# Fitting a minibinder to a thioredoxin-like surface

This site asks a binder to cover greasy side chains while also satisfying the charges and exposed backbone of the loops and helices around them. The target is a bacterial thioredoxin-like fold domain-containing protein, and the binder is an 88-residue helical minibinder.

Target sequence: MKLEILGTGCVKCRTLEENTRKAADSLGMPYELEKVCEIAEIVKRGVIMTPALMVDGKVKSMGKVLTPAEITTILSDGGGHQTKGGGCE

Starting binder: SAIMKFRRNLELLKRVESLRVKQAAASAMIDLAEEIKMHSKSKRELRRIIRKLKKIQKEAAKRPPSLRKLRRLIRKIEKLFNKVEANN

Structure prediction before any mutation:
Amino acid sequence: MKLEILGTGCVKCRTLEENTRKAADSLGMPYELEKVCEIAEIVKRGVIMTPALMVDGKVKSMGKVLTPAEITTILSDGGGHQTKGGGCE
Amino acid sequence: SAIMKFRRNLELLKRVESLRVKQAAASAMIDLAEEIKMHSKSKRELRRIIRKLKKIQKEAAKRPPSLRKLRRLIRKIEKLFNKVEANN
Repeated sequence: MKLEILGTGCVKCRTLEENTRKAADSLGMPYELEKVCEIAEIVKRGVIMTPALMVDGKVKSMGKVLTPAEITTILSDGGGHQTKGGGCE
Repeated sequence: SAIMKFRRNLELLKRVESLRVKQAAASAMIDLAEEIKMHSKSKRELRRIIRKLKKIQKEAAKRPPSLRKLRRLIRKIEKLFNKVEANN
């Protein structure tokens, strides 16, 4: 399961990442998490509002911070391998 | 810092032609402005900046957008943010 957090590393972006990791970890699902921080790369993925969550190449949310419960519902439909993400620096 | 990130996105907003890039940059700048506002004495300026960034998002979504209105909004945001930078 490939997870992508799209944003510039603001508080909302960090909160969305944290909640996403919590949800995926609680489900015991293997996943890879990548952070996409460059605006041009974010737009290439069809996103114009940050923060955003993508799961397996599909935009699941944009412009809001999902709760771990909301993400758990979204992830129950997908899978992948677990990884630790890099920063936006 | 959030202030430096805001300035970087403001410069991107000023130079890019793509309306979609402008929309995404404005979205990121709103989030950064909210973060700056939490610890800044320039709260009034930052509230005004946020309102103008939302107007940029709305205008950039129009077909056709008013490029004159977008330029005016960007200029006003920069003037306000110069004050925010001077206070930090």

The target offers a nonpolar patch at Ile39, Val43, Ile48 and Met49, polar groups at Thr8 and Thr50, and charges at Lys12, Arg14 and Glu38. All structures and binding outcomes here are computer predictions, and none is measured. Every edit is to the binder, and each mutant is compared with the reference, the best design up to that point.

## 1. Glu35 to Gln

Q: Does changing Glu35 to Gln, in helix 2, tend to improve or spoil predicted binding?

A: It tends to spoil it. Glu35 forms a salt bridge with target Arg14, rests against target Val11 and hydrogen-bonds to that valine's backbone. With Gln, the complex has no reliable modelled arrangement. Gln is similar in size but neutral, which suggests that the charge matters.

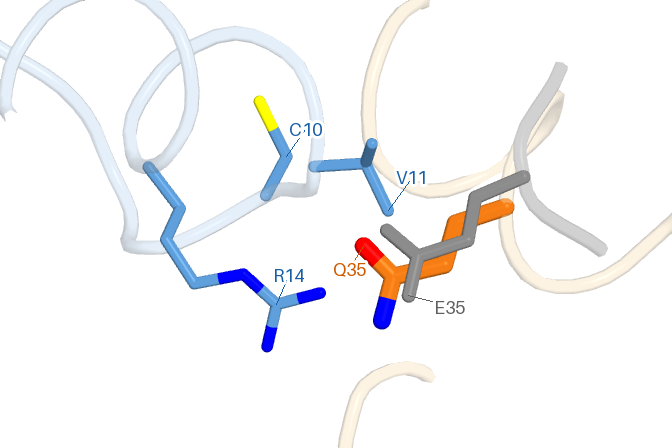
Glu35 to Gln near target Cys10, Val11 and Arg14, with the old side chain gray, the new one orange and target residues blue. Each close-up shows one of several predicted models, with close polar atoms joined by dashes; the text counts only contacts that most of the models share.

## 2. Arg20 to Leu

Q: Does Arg20 to Leu, in helix 2, strengthen or weaken the modelled complex?

A: It does neither, so the reference stays. Both side chains lie against target Ile48. Arg probably contributes through its hydrocarbon stem, which Leu can replace.

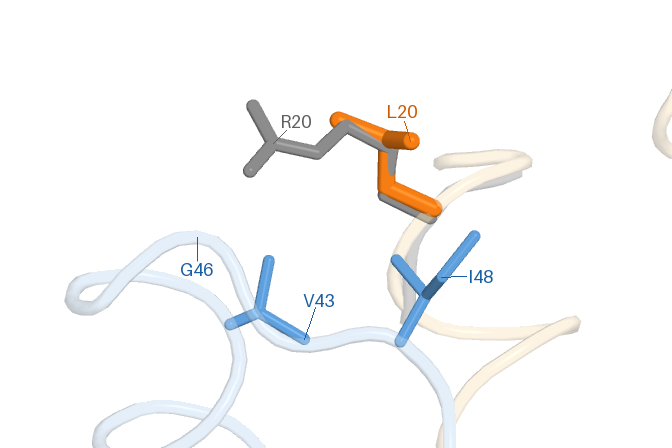
Arg20 to Leu beside target Val43, Gly46 and Ile48.

## 3. Arg20 to Tyr

Q: Is Arg20 to Tyr expected to improve, impair or maintain binding?

A: It likely impairs it. Tyr still touches target Ile48, so the contacts do not explain the loss. A rigid ring may fit less well than an aliphatic chain.

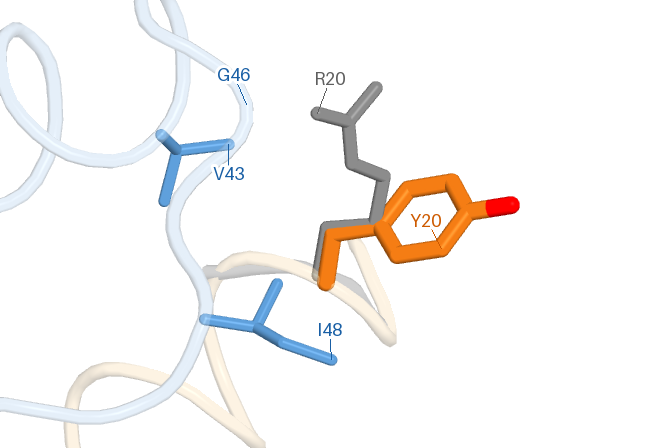
Arg20 to Tyr beside target Val43, Gly46 and Ile48.

## 4. Ala28 to Val

Q: Does Ala28 to Val, in helix 2, tend to help or hurt predicted binding?

A: It tends to hurt. Val keeps alanine's contact with target Thr8 and also reaches target Ile39, but binder Glu35 loses its packing and backbone hydrogen bond at target Val11. The added bulk may shift the helix away from those interactions.

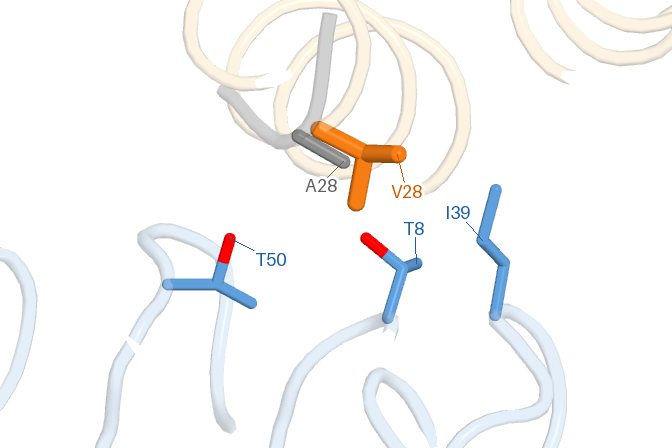
Ala28 to Val among target Thr8, Ile39 and Thr50.

## 5. Lys37 to Glu

Q: Does Lys37 to Glu, in helix 2, make the computed complex stronger or weaker?

A: Stronger, and this mutant becomes the reference. Neither residue makes a lasting contact with the target, so direct interactions offer no explanation. Reversing a charge on this very positive binder might ease repulsion, either internally or with the target's basic residues.

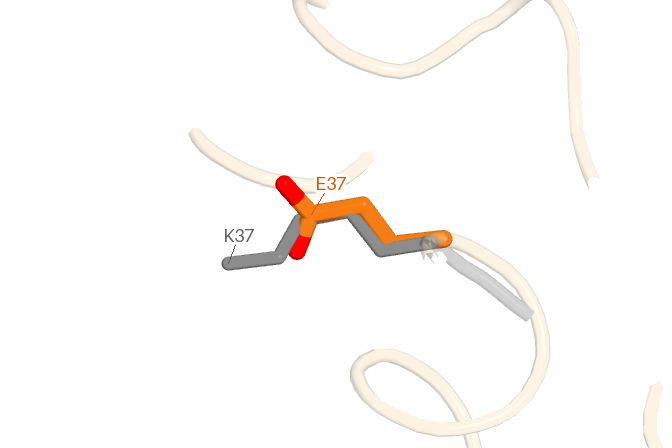
Lys37 to Glu, with no target residue near enough to draw.

## 6. Gln23 to Trp

Q: Should Gln23 to Trp, in helix 2, improve, impair or maintain predicted binding?

A: It likely impairs it severely. Gln23 sits against target Ile48, whereas the Trp mutant cannot be placed on the target with confidence. A greasy neighbour might seem to invite an indole ring, but there may be too little room.

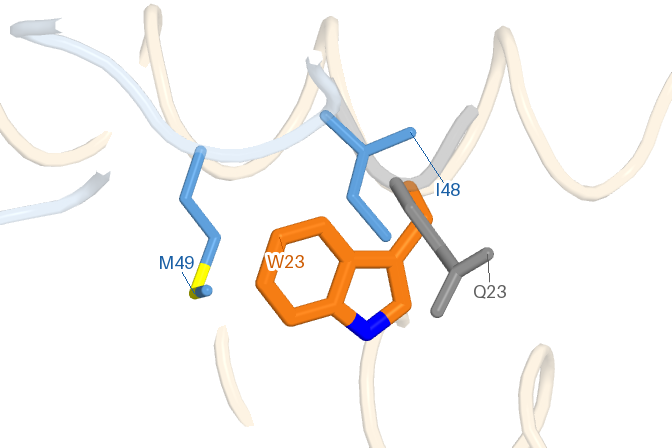
Gln23 to Trp next to target Ile48 and Met49.

## 7. Arg20 to Lys

Q: Does Arg20 to Lys tend to improve or spoil modelled binding?

A: It seems to do neither, and Arg stays. In the current reference, Arg20 touches target Val43 and Ile48, while Lys touches only Ile48. As with Leu, an aliphatic chain against Ile48 appears sufficient.

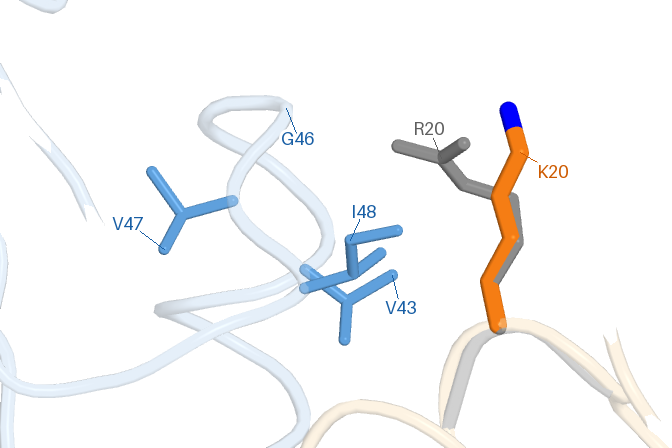
Arg20 to Lys near target Val43, Gly46, Val47 and Ile48.

## 8. Val21 to Leu

Q: Does Val21 to Leu, in helix 2, strengthen or weaken the predicted complex?

A: Neither, so Val remains. Both residues nestle against target Val43. The extra carbon seems to be accommodated without finding a new partner.

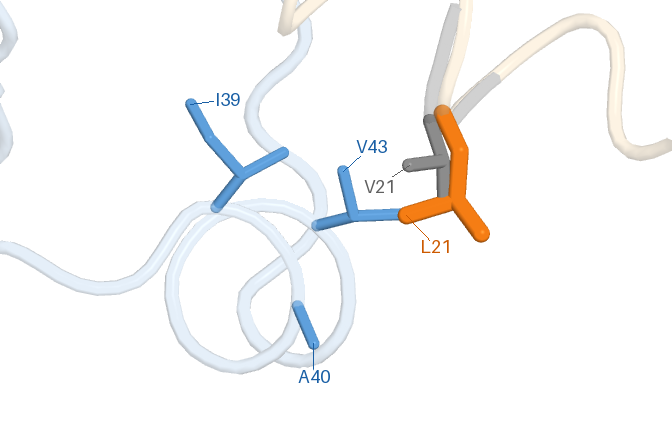
Val21 to Leu facing target Ile39, Ala40 and Val43.

## 9. Lys5 to Thr

Q: Is Lys5 to Thr, in helix 1, predicted to improve, impair or maintain binding?

A: It likely maintains it, and the reference is unchanged. Lys5 hydrogen-bonds to the backbone of target Thr8 and Gly9, but also lies near the positive target Arg14. Thr only grazes target Thr8. Lost bonds and relieved repulsion might offset each other, or both may matter little.

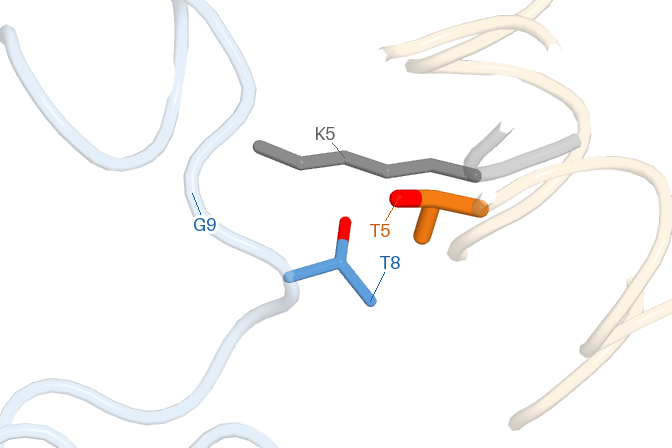
Lys5 to Thr by target Thr8 and Gly9.

## 10. Glu35 to Asn

Q: Does Glu35 to Asn tend to help or harm computed binding?

A: It harms it greatly. The model finds no dependable complex to replace the one in which Glu35 engages target Val11 and Arg14. Asn is shorter as well as neutral and fares worse than Gln did, suggesting that reach matters alongside charge.

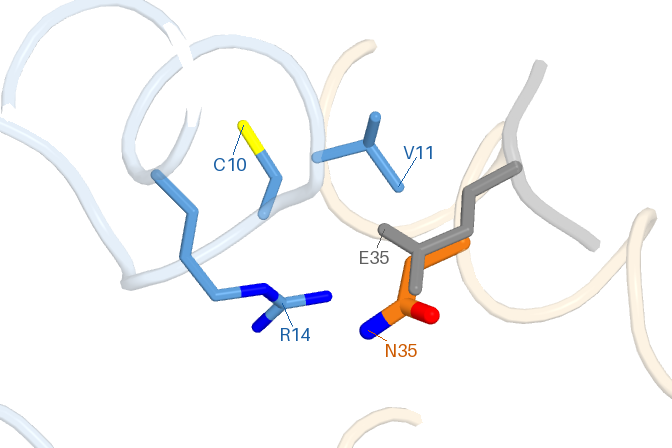
Glu35 to Asn near target Cys10, Val11 and Arg14.

## 11. Asp31 to Tyr and Glu35 to Asp

Q: Together, do Asp31 to Tyr and Glu35 to Asp, both in helix 2, strengthen or weaken the modelled complex?

A: They weaken it greatly. In the reference, Asp31 touches target Cys10 and forms a salt bridge with target Lys12, while Glu35 holds target Val11 and Arg14. The mutant's placement is too uncertain to assign contacts. Tyr may crowd the site and Asp may fall short, but the effects cannot be separated.

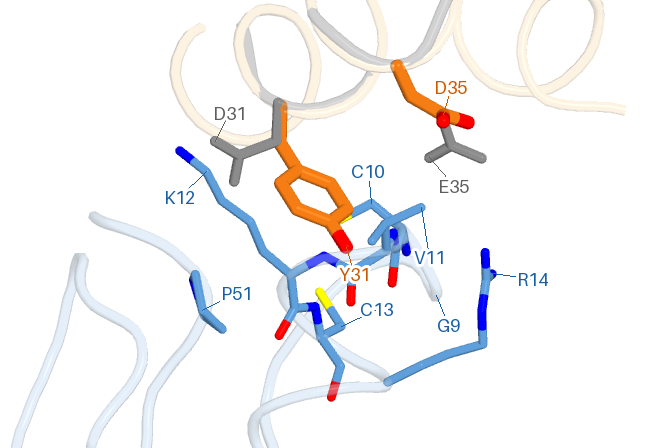
Asp31 to Tyr and Glu35 to Asp, laid onto the earlier design's pose near target Cys10, Val11, Lys12 and Arg14.

## 12. Ala24 to Leu

Q: Is Ala24 to Leu, in helix 2, expected to improve, impair or maintain binding?

A: It likely impairs it badly. Alanine's methyl group meets target Ile48, and with Leu no convincing binding arrangement emerges. The helix probably runs so close to the target here that a larger side chain forces them apart.

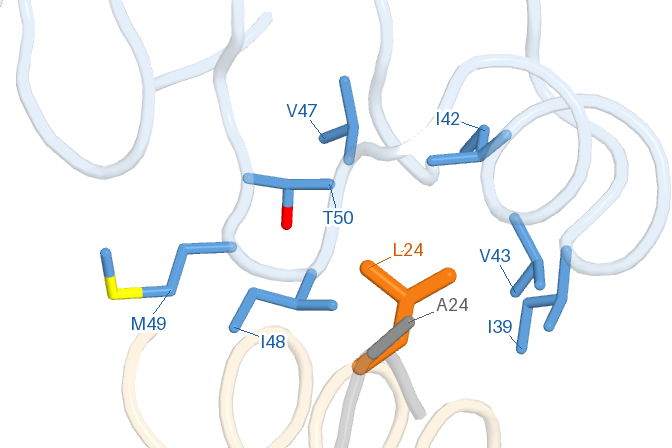
Ala24 to Leu amid target Ile39, Val43, Ile48, Met49 and Thr50.

## 13. Leu12 to Phe

Q: Does Leu12 to Phe, in helix 1, tend to improve or spoil predicted binding?

A: It tends to spoil it. Both residues rest on target Ile39, so the contacts leave the loss unexplained. A broad, flat ring may suit this spot less well than a compact aliphatic group.

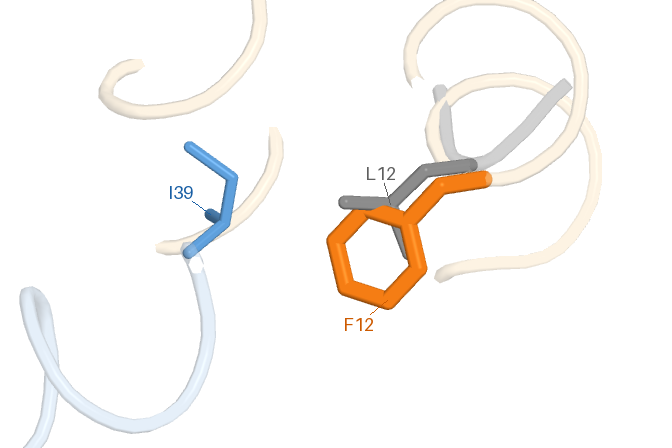
Leu12 to Phe against target Ile39.

## 14. Asp31 to Asn

Q: Does Asp31 to Asn strengthen or weaken the computed complex?

A: It strengthens it greatly, giving a new reference that also carries Glu37. Asn keeps the packing against target Cys10 and Lys12. The salt bridge to Lys12 becomes a hydrogen bond, and new bonds reach the side chain and backbone of target Thr50.

An amide can both donate and accept hydrogen bonds, whereas a carboxylate only accepts them. That versatility, perhaps with a lower cost of shedding water, plausibly outweighs the lost charge pair.

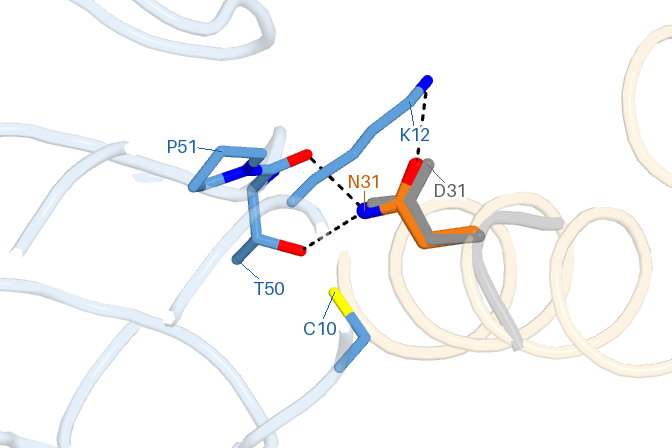
Asp31 to Asn among target Cys10, Lys12, Thr50 and Pro51.

## 15. Asn9 to His and Leu32 to Glu

Q: Should Asn9 to His in helix 1, with Leu32 to Glu in helix 2, improve, impair or maintain predicted binding?

A: The pair likely improves it, and both edits join the reference. Asn9 only brushes target Thr8 and Ile39, while His settles against Thr8. Leu32 only brushes target Thr8 and Cys10, while Glu hydrogen-bonds to Thr8. Binder Ala28 loses its contact with that threonine. Firmer engagement of Thr8 may explain the gain, though neither edit can be credited alone.

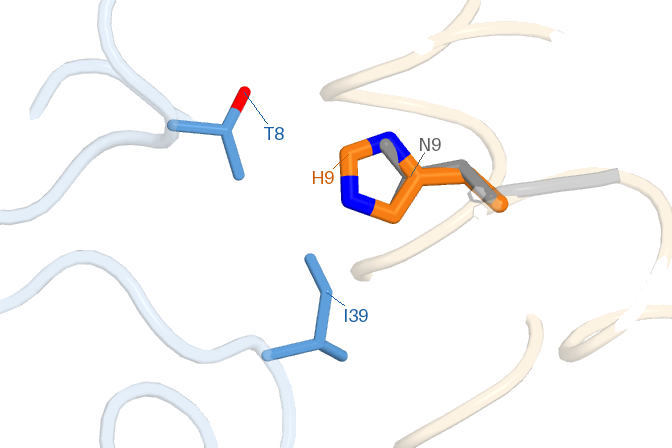
Asn9 to His beside target Thr8 and Ile39.

## 16. Leu12 to Ile

Q: Does Leu12 to Ile tend to help or hurt modelled binding?

A: It seems to do neither, so Leu stays. Ile makes only glancing contact with target Ile39, where Leu packs properly. Binder His9 now reaches Ile39, which may compensate.

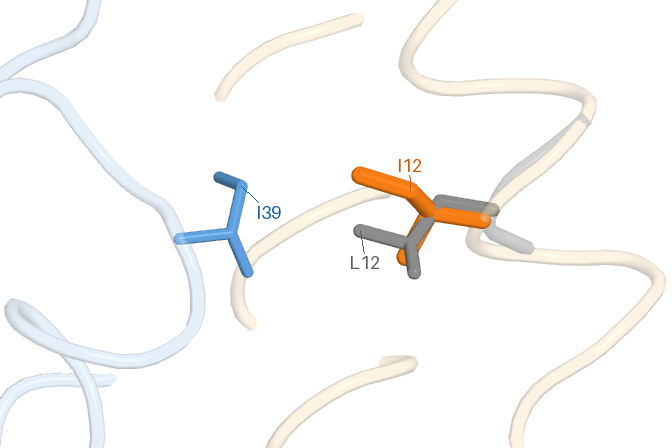
Leu12 to Ile beside target Ile39.

## 17. Ala25 to Met

Q: Does Ala25 to Met, in helix 2, strengthen or weaken the predicted complex?

A: It weakens it. Ala scarcely reaches target Ile39, and Met presses against it. However, binder Leu12 loses that same partner, and binder Arg8 loses its salt bridge with target Glu38. Met seems to gain its contact by displacing helix 1.

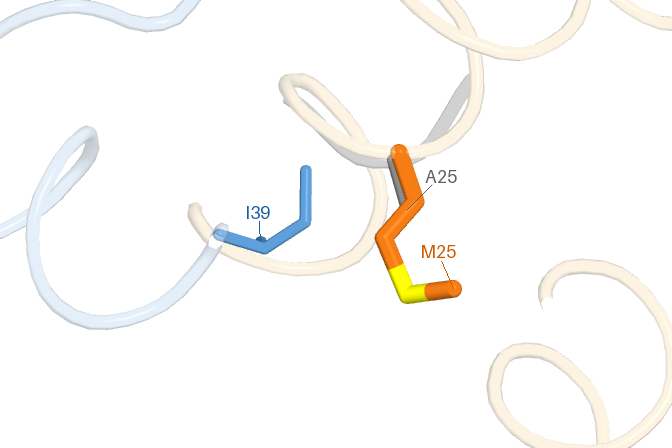
Ala25 to Met against target Ile39.

## 18. Lys5 to Ser

Q: Is Lys5 to Ser expected to improve, impair or maintain binding?

A: It likely maintains it, and Lys is kept. Ser has no persistent target contact, so the bonds to the backbone of target Thr8 and Gly9 disappear, as does the salt bridge from binder Arg8 to target Glu38. Taken with the Thr mutant, this suggests that Lys5 is dispensable.

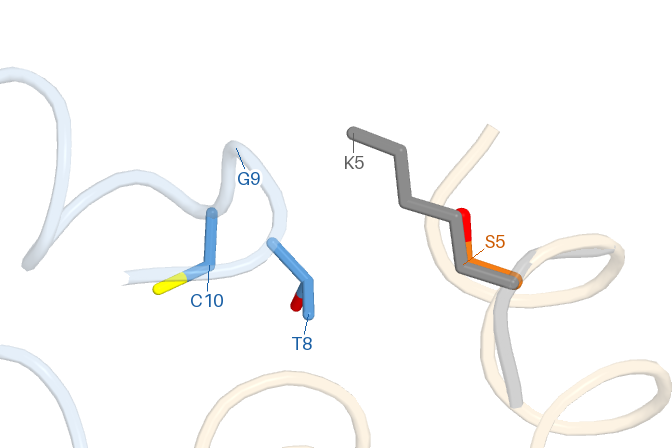
Lys5 to Ser near target Thr8, Gly9 and Cys10.

## The resulting design

The best design carries Asn9 to His, Asp31 to Asn, Leu32 to Glu and Lys37 to Glu. Its predicted binding is far better than that of the start, and its interface is modelled with confidence.

Final binder: SAIMKFRRHLELLKRVESLRVKQAAASAMINEAEEIEMHSKSKRELRRIIRKLKKIQKEAAKRPPSLRKLRRLIRKIEKLFNKVEANN

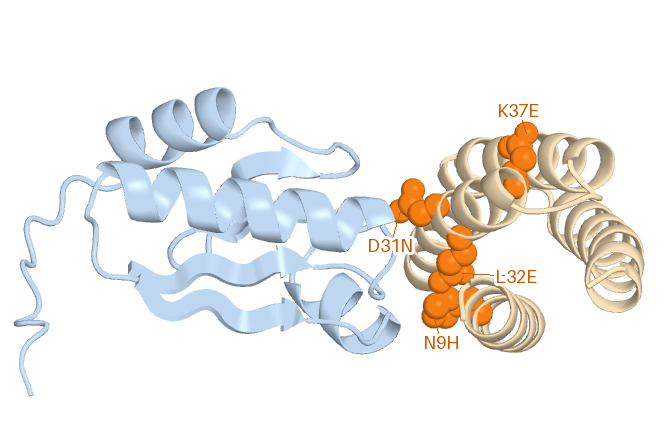
The whole final complex, with the target pale blue, the binder pale orange and the side chains that differ from the start as orange spheres.

## What this target wants

Binder helix 2 carries most of the interface. The predictions favor a long, acidic Glu35 facing target Val11 and Arg14, and a neutral Asn31 linking target Lys12 and Thr50. In the final model, binder Ser27 also meets target Met49 and the Thr50 backbone, and binder Glu34 pairs with target Lys12, though neither is tested by an edit. His9 and Glu32 are favored as a pair around target Thr8, as is Glu37 away from the contact surface.

Against the target's nonpolar patch, the predictions favor modest aliphatic surfaces: Leu or Ile at binder position 12, Arg, Lys or Leu at 20, and Val or Leu at 21. Binder position 5 tolerates small polar residues.

They disfavor shortening or neutralizing binder Glu35, placing aromatic rings at binder positions 12, 20 and 23, and enlarging binder Ala24, Ala25 or Ala28. On this surface, an added hydrophobic contact can cost more in neighbouring interactions than it appears to gain.